# A nanobody against a streptococcal YukD-like protein

The target is the ubiquitin-binding YukD-like protein from Streptococcus, possibly just one domain of it. The site spans a strand, a neighboring helical stretch and the hydrophobic side chains between them.

Target sequence: MAFENIDITIEYQNKQIDLRISRGLTLIRLEELLKELNILEQLGLNEDSDKKWELHLKNKNITVNRFEMLVNFPLGNGDILEIETYDI

Starting nanobody: EVQLVESGGGVVQPGRSLRLSCAASGFTFSKYTMHWVRQAPGKGLEWIGNIPNESITFYNPSLKSLVTISRDDSTNTLYLQMNSLRAEDTAIYYCAKNGEENSVVLGIEGLDYWGKGTLVTVSS

Predicted starting complex, target first:
């Protein structure tokens, strides 16, 4: 089954990147791809072993299952996924 | 031995759509982000966007509503779909390869191989 694409924005602090993604991705797979593609450095996120980060849906009070496909999320065109960092 | 050959350009009326193709050879296509870049007459290069894999694309914010980039890794082909074309979309459209595997550059720096381009003329 071909999954519809959606336009979203990834945001970290004051920097944003616009991208178009397949709704067949899971949230955790999207996070893996962004890490593998070395795009986070362009948002000013310096990855190191002492910090973790996750994507969170901005301005919507919705609990999300990180292992579920994005097609099952109430995620619309123009929505923002914010990078939130935390210590382990 | 890397070769990138664009096709599908031509004269098209405003408001119409056009699909460009880029046939790639000489490298492992699926390992590299592929880019579209254009150059209007008398202007500098304008990055359109890129596609590191079949699931994610990155776009120039000013152009993202006008274009769709896709790729077919089984045929080593990159595509650019353009809709609602305007006279200002007249340009030479280039296919370009990211220099590093499994990496993304949001712009034209670090693109190591370029095609010769295909001319799109939007004429009323």
């Amino acid at each position: 089954m071909a999954f519809e694409n959606i336009d979203i924005t990834i945001e970290y602090q004051n920097k944003q990147i616009d991208l178009r993604i397949s709704r067949g991705l899971t949230l955790i797979r999207l996070e893996e791809l962004l890490k593998e593609l070395n795009i986070l450095e362009q948002l000013g996120l310096n990855e190191d072993s002492d910090k973790k980060w996750e994507l969170h849906l901005k301005n919507k009070n919705i609990t999300v299952n990180r292992f579920e496909m994005l097609v099952n999320f109430p995620l619309g065109n123009g929505d923002i996924l914010e990078i939130e960092t935390y210590d382990i | 031995e890397v070769q990138l050959v664009e096709s599908g350009g031509g004269v098209v009326q405003p408001g119409r759509s056009l699909r460009l193709s880029c046939a790639a050879s000489g490298f492992t296509f699926s390992k590299y982000t592929m880019h579209w870049v254009r150059q209007a007459p008398g202007k500098g290069l304008e990055w359109i966007g890129n596609i590191p894999n079949e699931s994610i694309t990155f776009y120039n914010p000013s152009l993202k509503s006008l274009v769709t980039i896709s790729r077919d890794d089984s045929t080593n082909t990159l595509y650019l779909q353009m809709n609602s074309l305007r006279a200002e979309d007249t340009a030479i459209y280039y296919c370009a390869k990211n220099g590093e595997e499994n990496s993304v550059v949001l712009g034209i720096e670090g693109l190591d191989y370029w095609g010769k381009g295909t001319l799109v003329t939007v004429s009323s």

All structures and binding effects here are computed from a modelled interface, and none is measured. Numbering runs sequentially along each chain, without an antibody scheme. Every target residue mentioned is numbered below 50, and every binder residue above 50.

In the starting model, the binder's CDR2 runs along the target strand, with S55 and T57 making backbone hydrogen bonds to target S22 and R20. CDR3 reaches target L37, I39 and Q42, while framework K64 forms a salt bridge with target D18. Each variant is built on and compared with the current lead, initially this starting design.

## CDR2 and CDR3 around target L37

The predicted binding call for P52I+V104L is a large loss. In the current lead, CDR2's P52 rests on target L37, while CDR3's V104 packs against L37 and I39 and hydrogen-bonds through its backbone to L37 and Q42. The variant has no reliable bound pose. Both replacements are hydrophobic, so shape or loop geometry may be at fault, but neither mutation can be singled out.

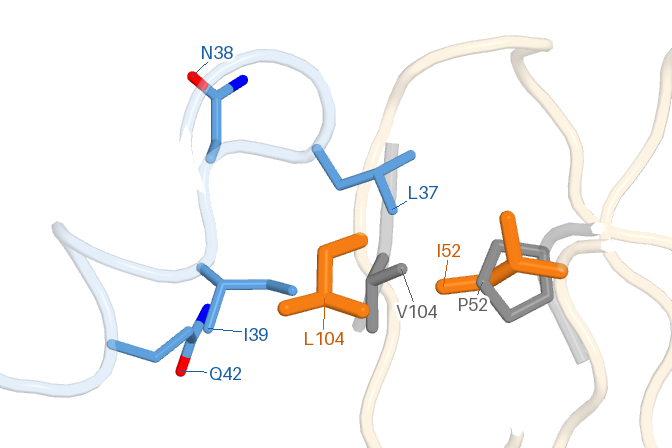
Binder P52I+V104L beside target L37, N38, I39 and Q42, with old side chains gray, new ones orange and target residues blue. In every panel, a dashed line is a polar contact in that particular model; the text counts only contacts that most of the models share.

Relative to the current lead, T57V+S103V is predicted to disfavor complex formation. Binder T57 hydrogen-bonds to the backbone of target R20, and S103 only grazes L37. Valine removes a hydroxyl at each position, but with no dependable model of the complex, the cause stays open.

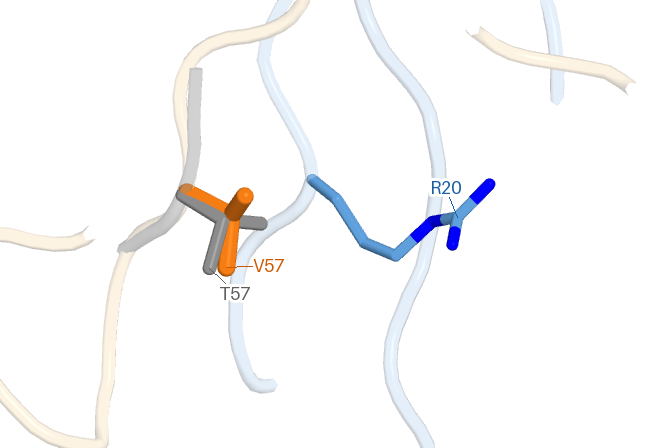
Binder T57V next to target R20.

The N53P+S103G variant is expected to bind less strongly than the current lead. Binder N53 and S103 merely brush target L33 and L37, respectively, yet the variant cannot be placed with confidence. Proline restricts a backbone and glycine loosens it, so altered loop conformation is a plausible cause.

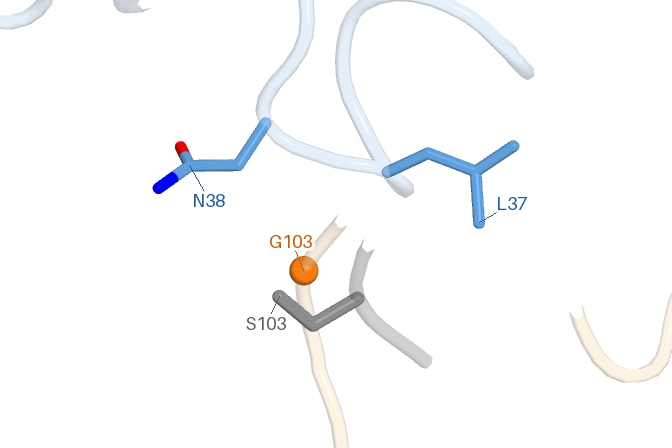
Binder S103G near target L37 and N38.

The S103M variant loses predicted affinity. A long, flexible side chain replaces a serine at the fringe of target L37, and no convincing complex emerges. Methionine is unfavorable in this background, though the serine's slight contact does not explain why.

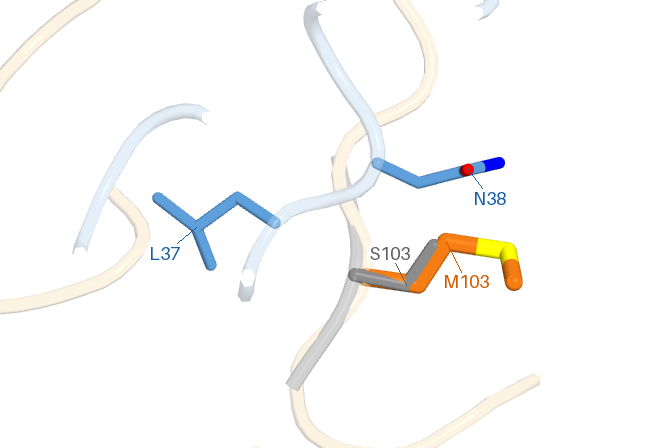
Binder S103M near target L37 and N38.

For F58S+S103T, the computed call is a large loss. Binder F58 lies across target I17, L19 and I39, bridging the strand and the helical stretch, whereas S103 contributes little contact. The variant has no settled pose. Losing the aromatic ring is the likelier cause, since serine cannot cover that hydrophobic surface, although the pair does not isolate it.

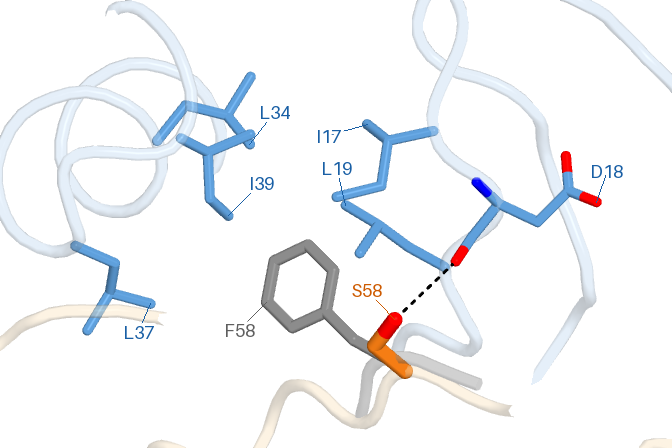
Binder F58S among target I17, L19, L34, L37 and I39.

N102R+S103P seems, in the prediction, to disfavor association. Binder N102 skims target E36 and L37, and S103 skims L37. An arginine could in principle pair with E36, but there is no trustworthy pose to support that. Either its bulk or proline's constraint on CDR3 could be responsible.

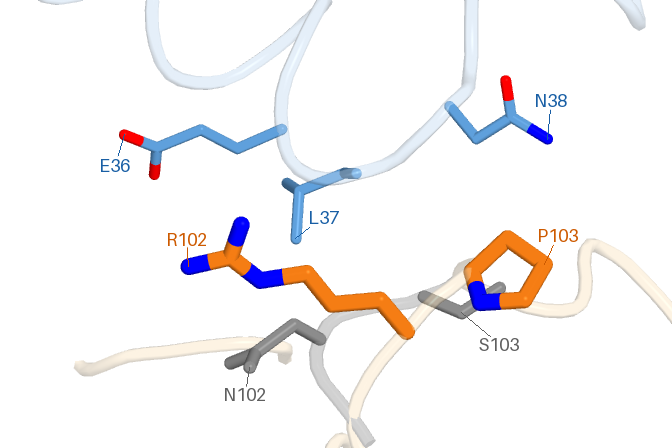
Binder N102R+S103P beside target E36, L37 and N38.

## The hydrophobic surface between strand and helix

The S55L+V104N variant is predicted to bind about as strongly as the current lead, and is not carried forward. Binder L55 packs against target L33, giving up serine's backbone bond to S22 and its contact with L25. N104 keeps the backbone bonds to target L37 and Q42 but loses valine's packing on I39. Nearby, binder I56 shifts from L33 to L19, F58 gains L37, and Y59 gains a backbone bond to D18, while K64 loses its bond to R20. These exchanges appear to cancel.

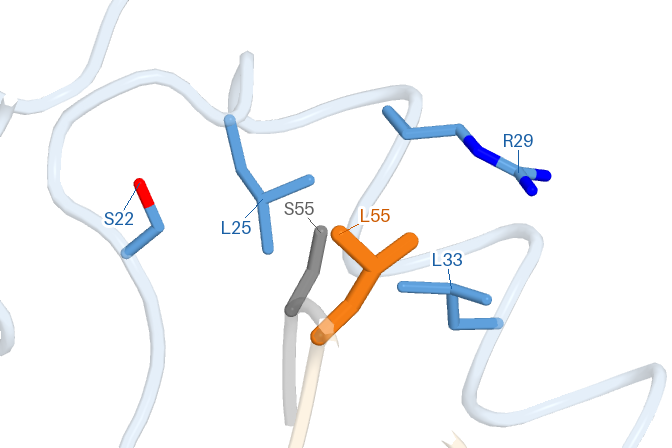
Binder S55L with target S22, L25, R29 and L33.

The I56K+Y59E variant suffers a large drop in predicted affinity. Binder I56 normally nestles against target L30 and L33, and Y59 lies on R20; the variant yields no credible complex. Lysine would bring a charge among leucines, and glutamate would sit near acidic D18 as well as R20. Either could hurt.

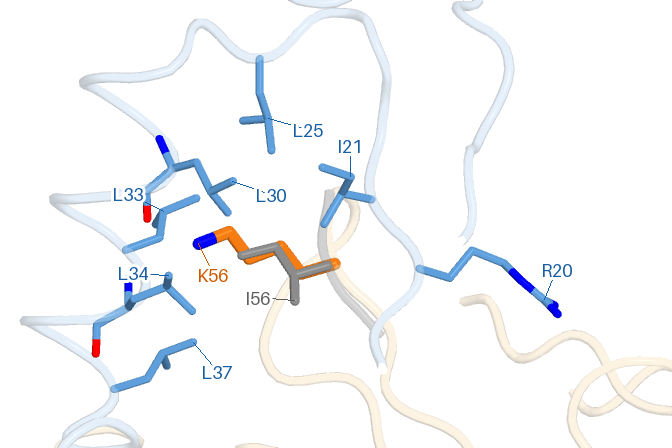
Binder I56K laid onto the earlier design's pose, among target I21, L25, L30, L33 and L34.

The modelled call for I56Q alone is also a large loss. The packing on target L30 and L33 gives way to an uncertain pose. Even a neutral polar side chain fares badly, which suggests that this patch needs a hydrocarbon and offers an amide little compensation for leaving water.

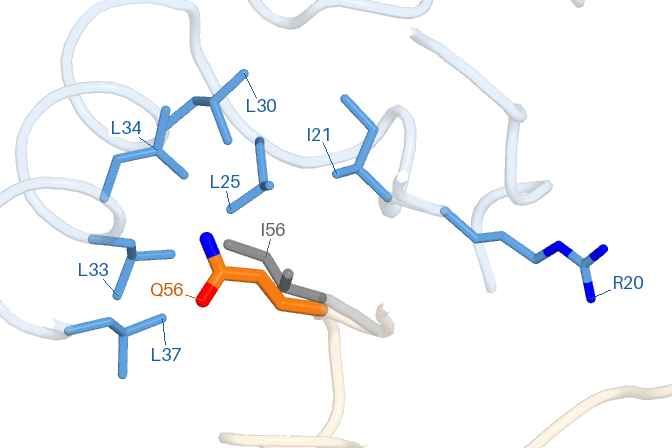
Binder I56Q laid onto the earlier design's pose, among target I21, L25, L30, L33 and L34.

Against the current lead, P52M is predicted to strongly disfavor complex formation. Proline's compact ring sits on target L37, and with methionine the binder has no well-defined placement. Hydrophobicity alone is apparently insufficient: the ring may fit a tight space, hold CDR2 in shape, or both.

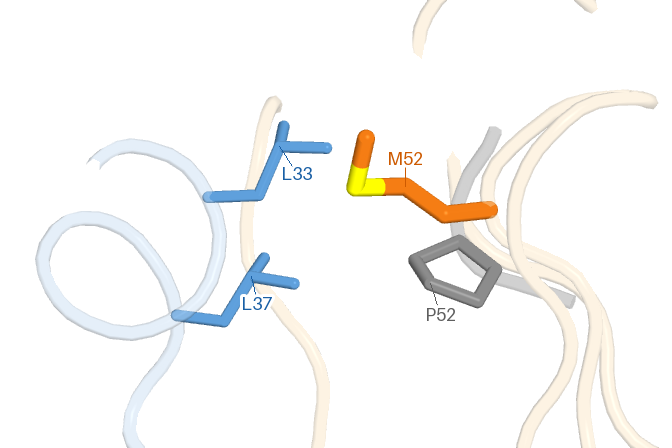
Binder P52M beside target L33 and L37.

With S103G alone, the binder is expected to bind about as well as the current lead, which stays unchanged. Glycine grazes target L37 as serine does, while binder I56 trades L33 for L19. The serine side chain looks dispensable, pointing to N53P, alone or in combination, as the trouble in N53P+S103G.

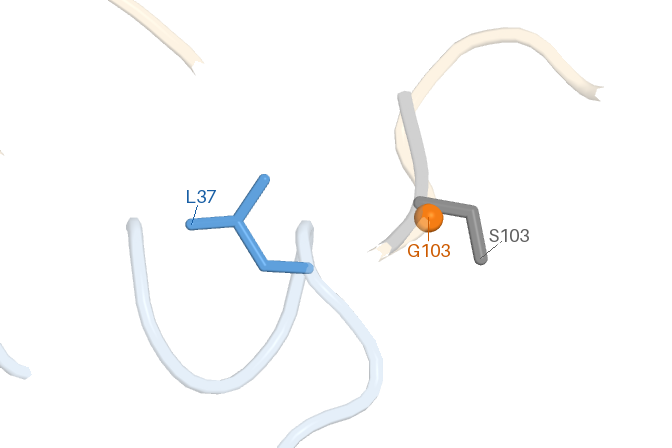
Binder S103G next to target L37.

The V104Y variant loses computed affinity. Valine fits against target L37 and I39 while its backbone bonds to L37 and Q42. Tyrosine gives no reliable pose, perhaps because its ring is hard to accommodate where the backbone approaches so closely.

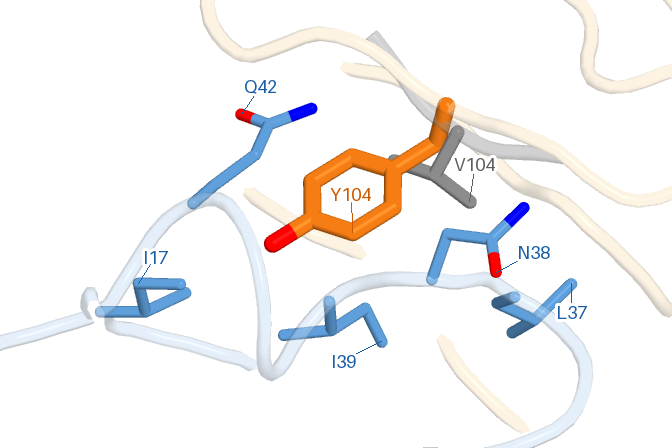
Binder V104Y among target I17, L37, N38, I39 and Q42.

The predicted call for F58T+S103R is a large loss. The ring covering target I17, L19 and I39 is gone again, a bulky charge replaces the serine beside L37, and the complex is unresolved. Arginine may contribute, but both variants lacking F58 fare very poorly, consistent with that ring being an anchor.

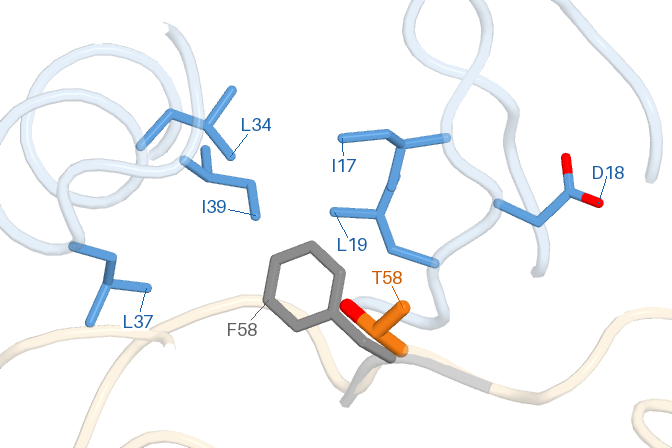
Binder F58T laid onto the earlier design's pose, with target I17, L19, L34, L37 and I39.

## The strand around target R20 and its neighbors

T57M+Y59F is predicted to favor complex formation, and becomes the current lead. Binder M57 keeps the backbone pairing with target R20 and replaces threonine's additional hydrogen bond with packing on that residue. F59 spreads over D7, D18, L19 and R20, where tyrosine packs only on R20. Binder K64 loses its salt bridge to D18. Broader packing, plausibly involving the arginine's aliphatic stem, seems to outweigh the lost polar contacts, though the credit belongs to the pair.

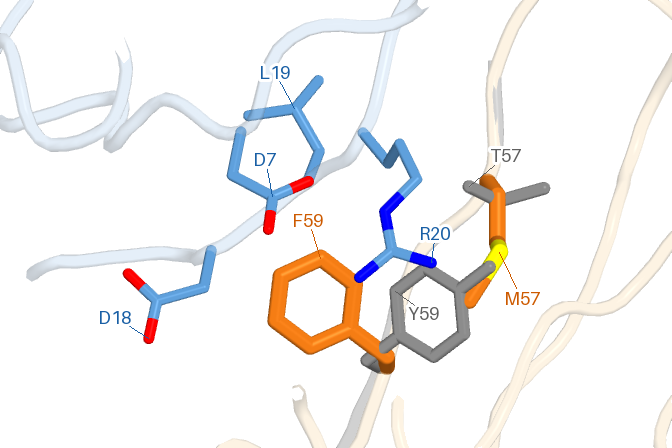
Binder T57M+Y59F against target D7, D18, L19 and R20.

The I56V+N102I variant is modelled to bind less strongly than this new lead, in which binder I56 packs on target L19 and I21. Valine, a carbon shorter, retains only I21. I102 stays as marginal to E36 and L37 as asparagine is, so reduced packing at 56 is the more apparent explanation, though not an isolated one.

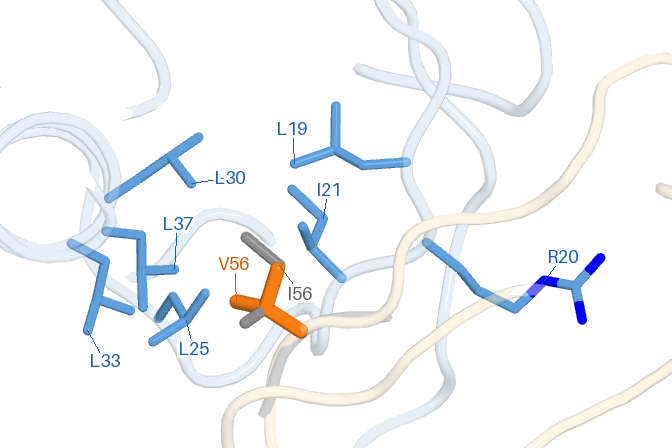
Binder I56V among target L19, I21, L25, L30 and L33.

The P52L+L106I variant loses a great deal of predicted affinity. In the current lead, binder P52 meets target L37, and L106 meets I17, I39 and Q42; the variant cannot be positioned reliably. The result echoes the other replacements of P52, although moving the side-chain branch at 106 may also spoil the fit.

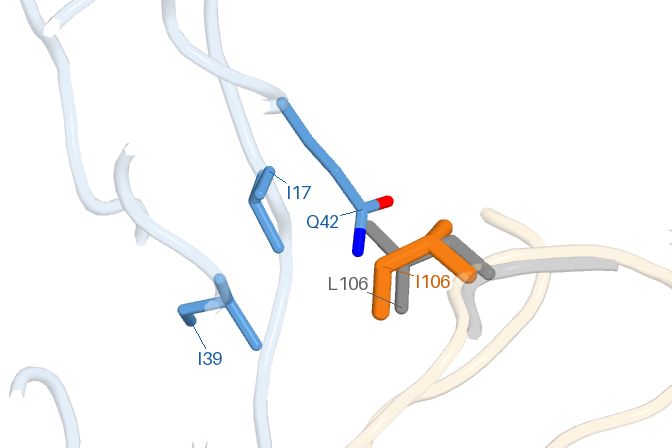
Binder L106I beside target I17, I39 and Q42.

For F59I+S103M, the computed call is a gain, and both mutations join the current lead. Binder I59 gives up phenylalanine's broad contact and just brushes target R20, while M103 now packs on N38. Binder V104 switches a backbone bond from L37 to N38, N53 settles on L33, I56 trades I21 for L30, and L106 leaves I39. Since S103M alone is unfavorable in the starting design, either its effect depends on the residues at 57 and 59, or F59I outweighs it. The scattered changes suggest a small reseating of the binder.

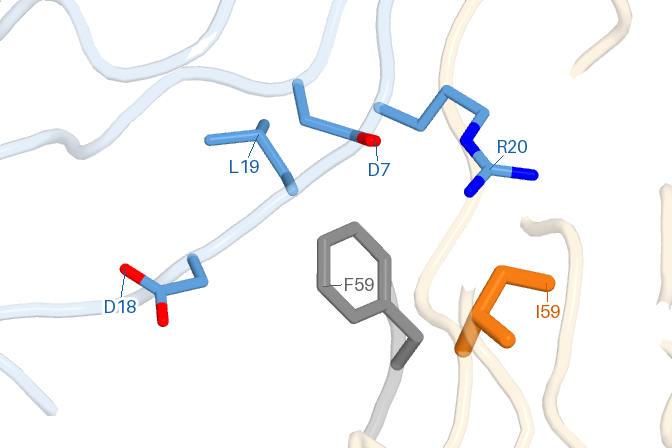
Binder F59I near target D7, D18, L19 and R20.

## The helical side of the site

Relative to the current lead, V104Y+L106V is predicted to strongly disfavor binding. Binder Y104 packs on target I17, I39 and Q42 and makes a backbone bond to L37, in place of valine's bonds to N38 and Q42. V106 loses leucine's contact with I17 and finds no steady partner. The contacts of binder N53 with L33, I56 with L30 and M103 with N38 also disappear. The ring may be taking over the space of L106 while unseating both loops, in keeping with the earlier V104Y result.

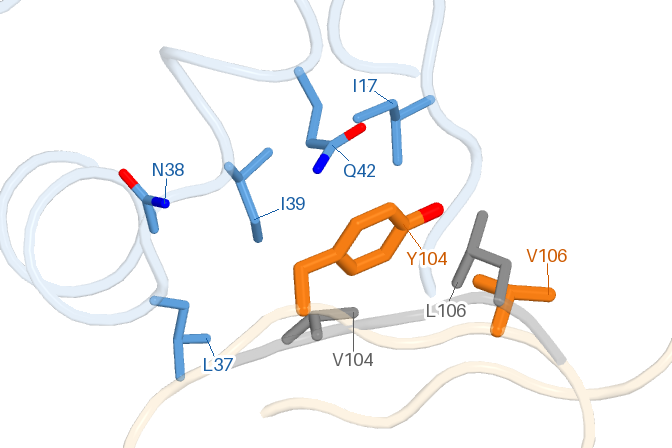
Binder V104Y+L106V among target I17, L37, N38, I39 and Q42.

The N53D variant is expected to bind more strongly than the current lead, and replaces it. Aspartate keeps asparagine's packing on target L33 and adds a salt bridge to R29, while binder I56 moves from L30 and L33 to L19. The likely benefit is a complementary charge added with almost no change in size.

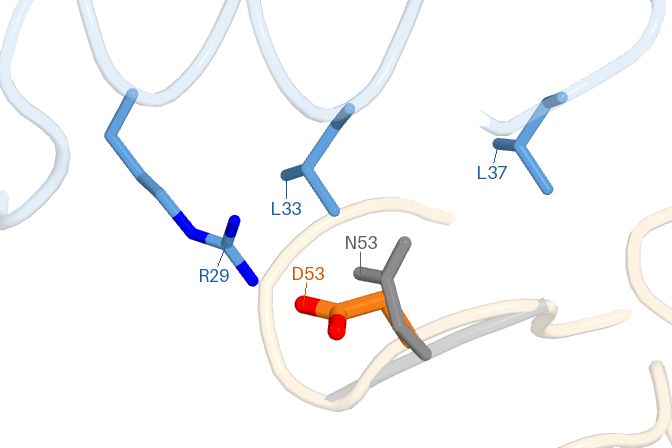
Binder N53D with target R29, L33 and L37.

## The whole interface

The best design overall carries N53D+T57M+F59I+S103M, with position 59 having passed from tyrosine through phenylalanine, so that its net mutation is Y59I. Its predicted binding is far better than that of the starting nanobody, and the modelled interface is moderately confident.

Final sequence: EVQLVESGGGVVQPGRSLRLSCAASGFTFSKYTMHWVRQAPGKGLEWIGNIPDESIMFINPSLKSLVTISRDDSTNTLYLQMNSLRAEDTAIYYCAKNGEENMVVLGIEGLDYWGKGTLVTVSS

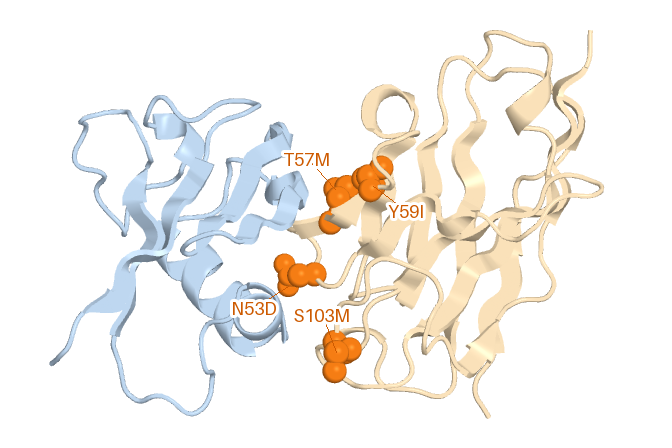
The final complex, with the target pale blue, the binder pale orange and side chains that differ from the start as orange spheres.

The predictions favor a binder that pairs its CDR2 backbone with target R20 and S22 and covers the hydrophobic surface between strand and helix. That coverage comes from proline at 52 against target L37, isoleucine at 56 against L19 and I21, and phenylalanine at 58 across I17, L19 and I39. In CDR3, they favor a compact residue at 104, whose backbone can reach target N38 and Q42, with leucine retained at 106 beside I17.

Around that core, they favor an acidic residue at 53 facing target R29, and methionine at 57 along R20 together with a nonpolar residue at 59. Methionine at 103 is supported only alongside M57 and I59. The changes to avoid are replacing P52, putting polar or charged side chains at 56, swapping F58 for a small polar residue, and introducing tyrosine at 104. New prolines in either loop also look unfavorable, though that evidence comes only from paired mutations.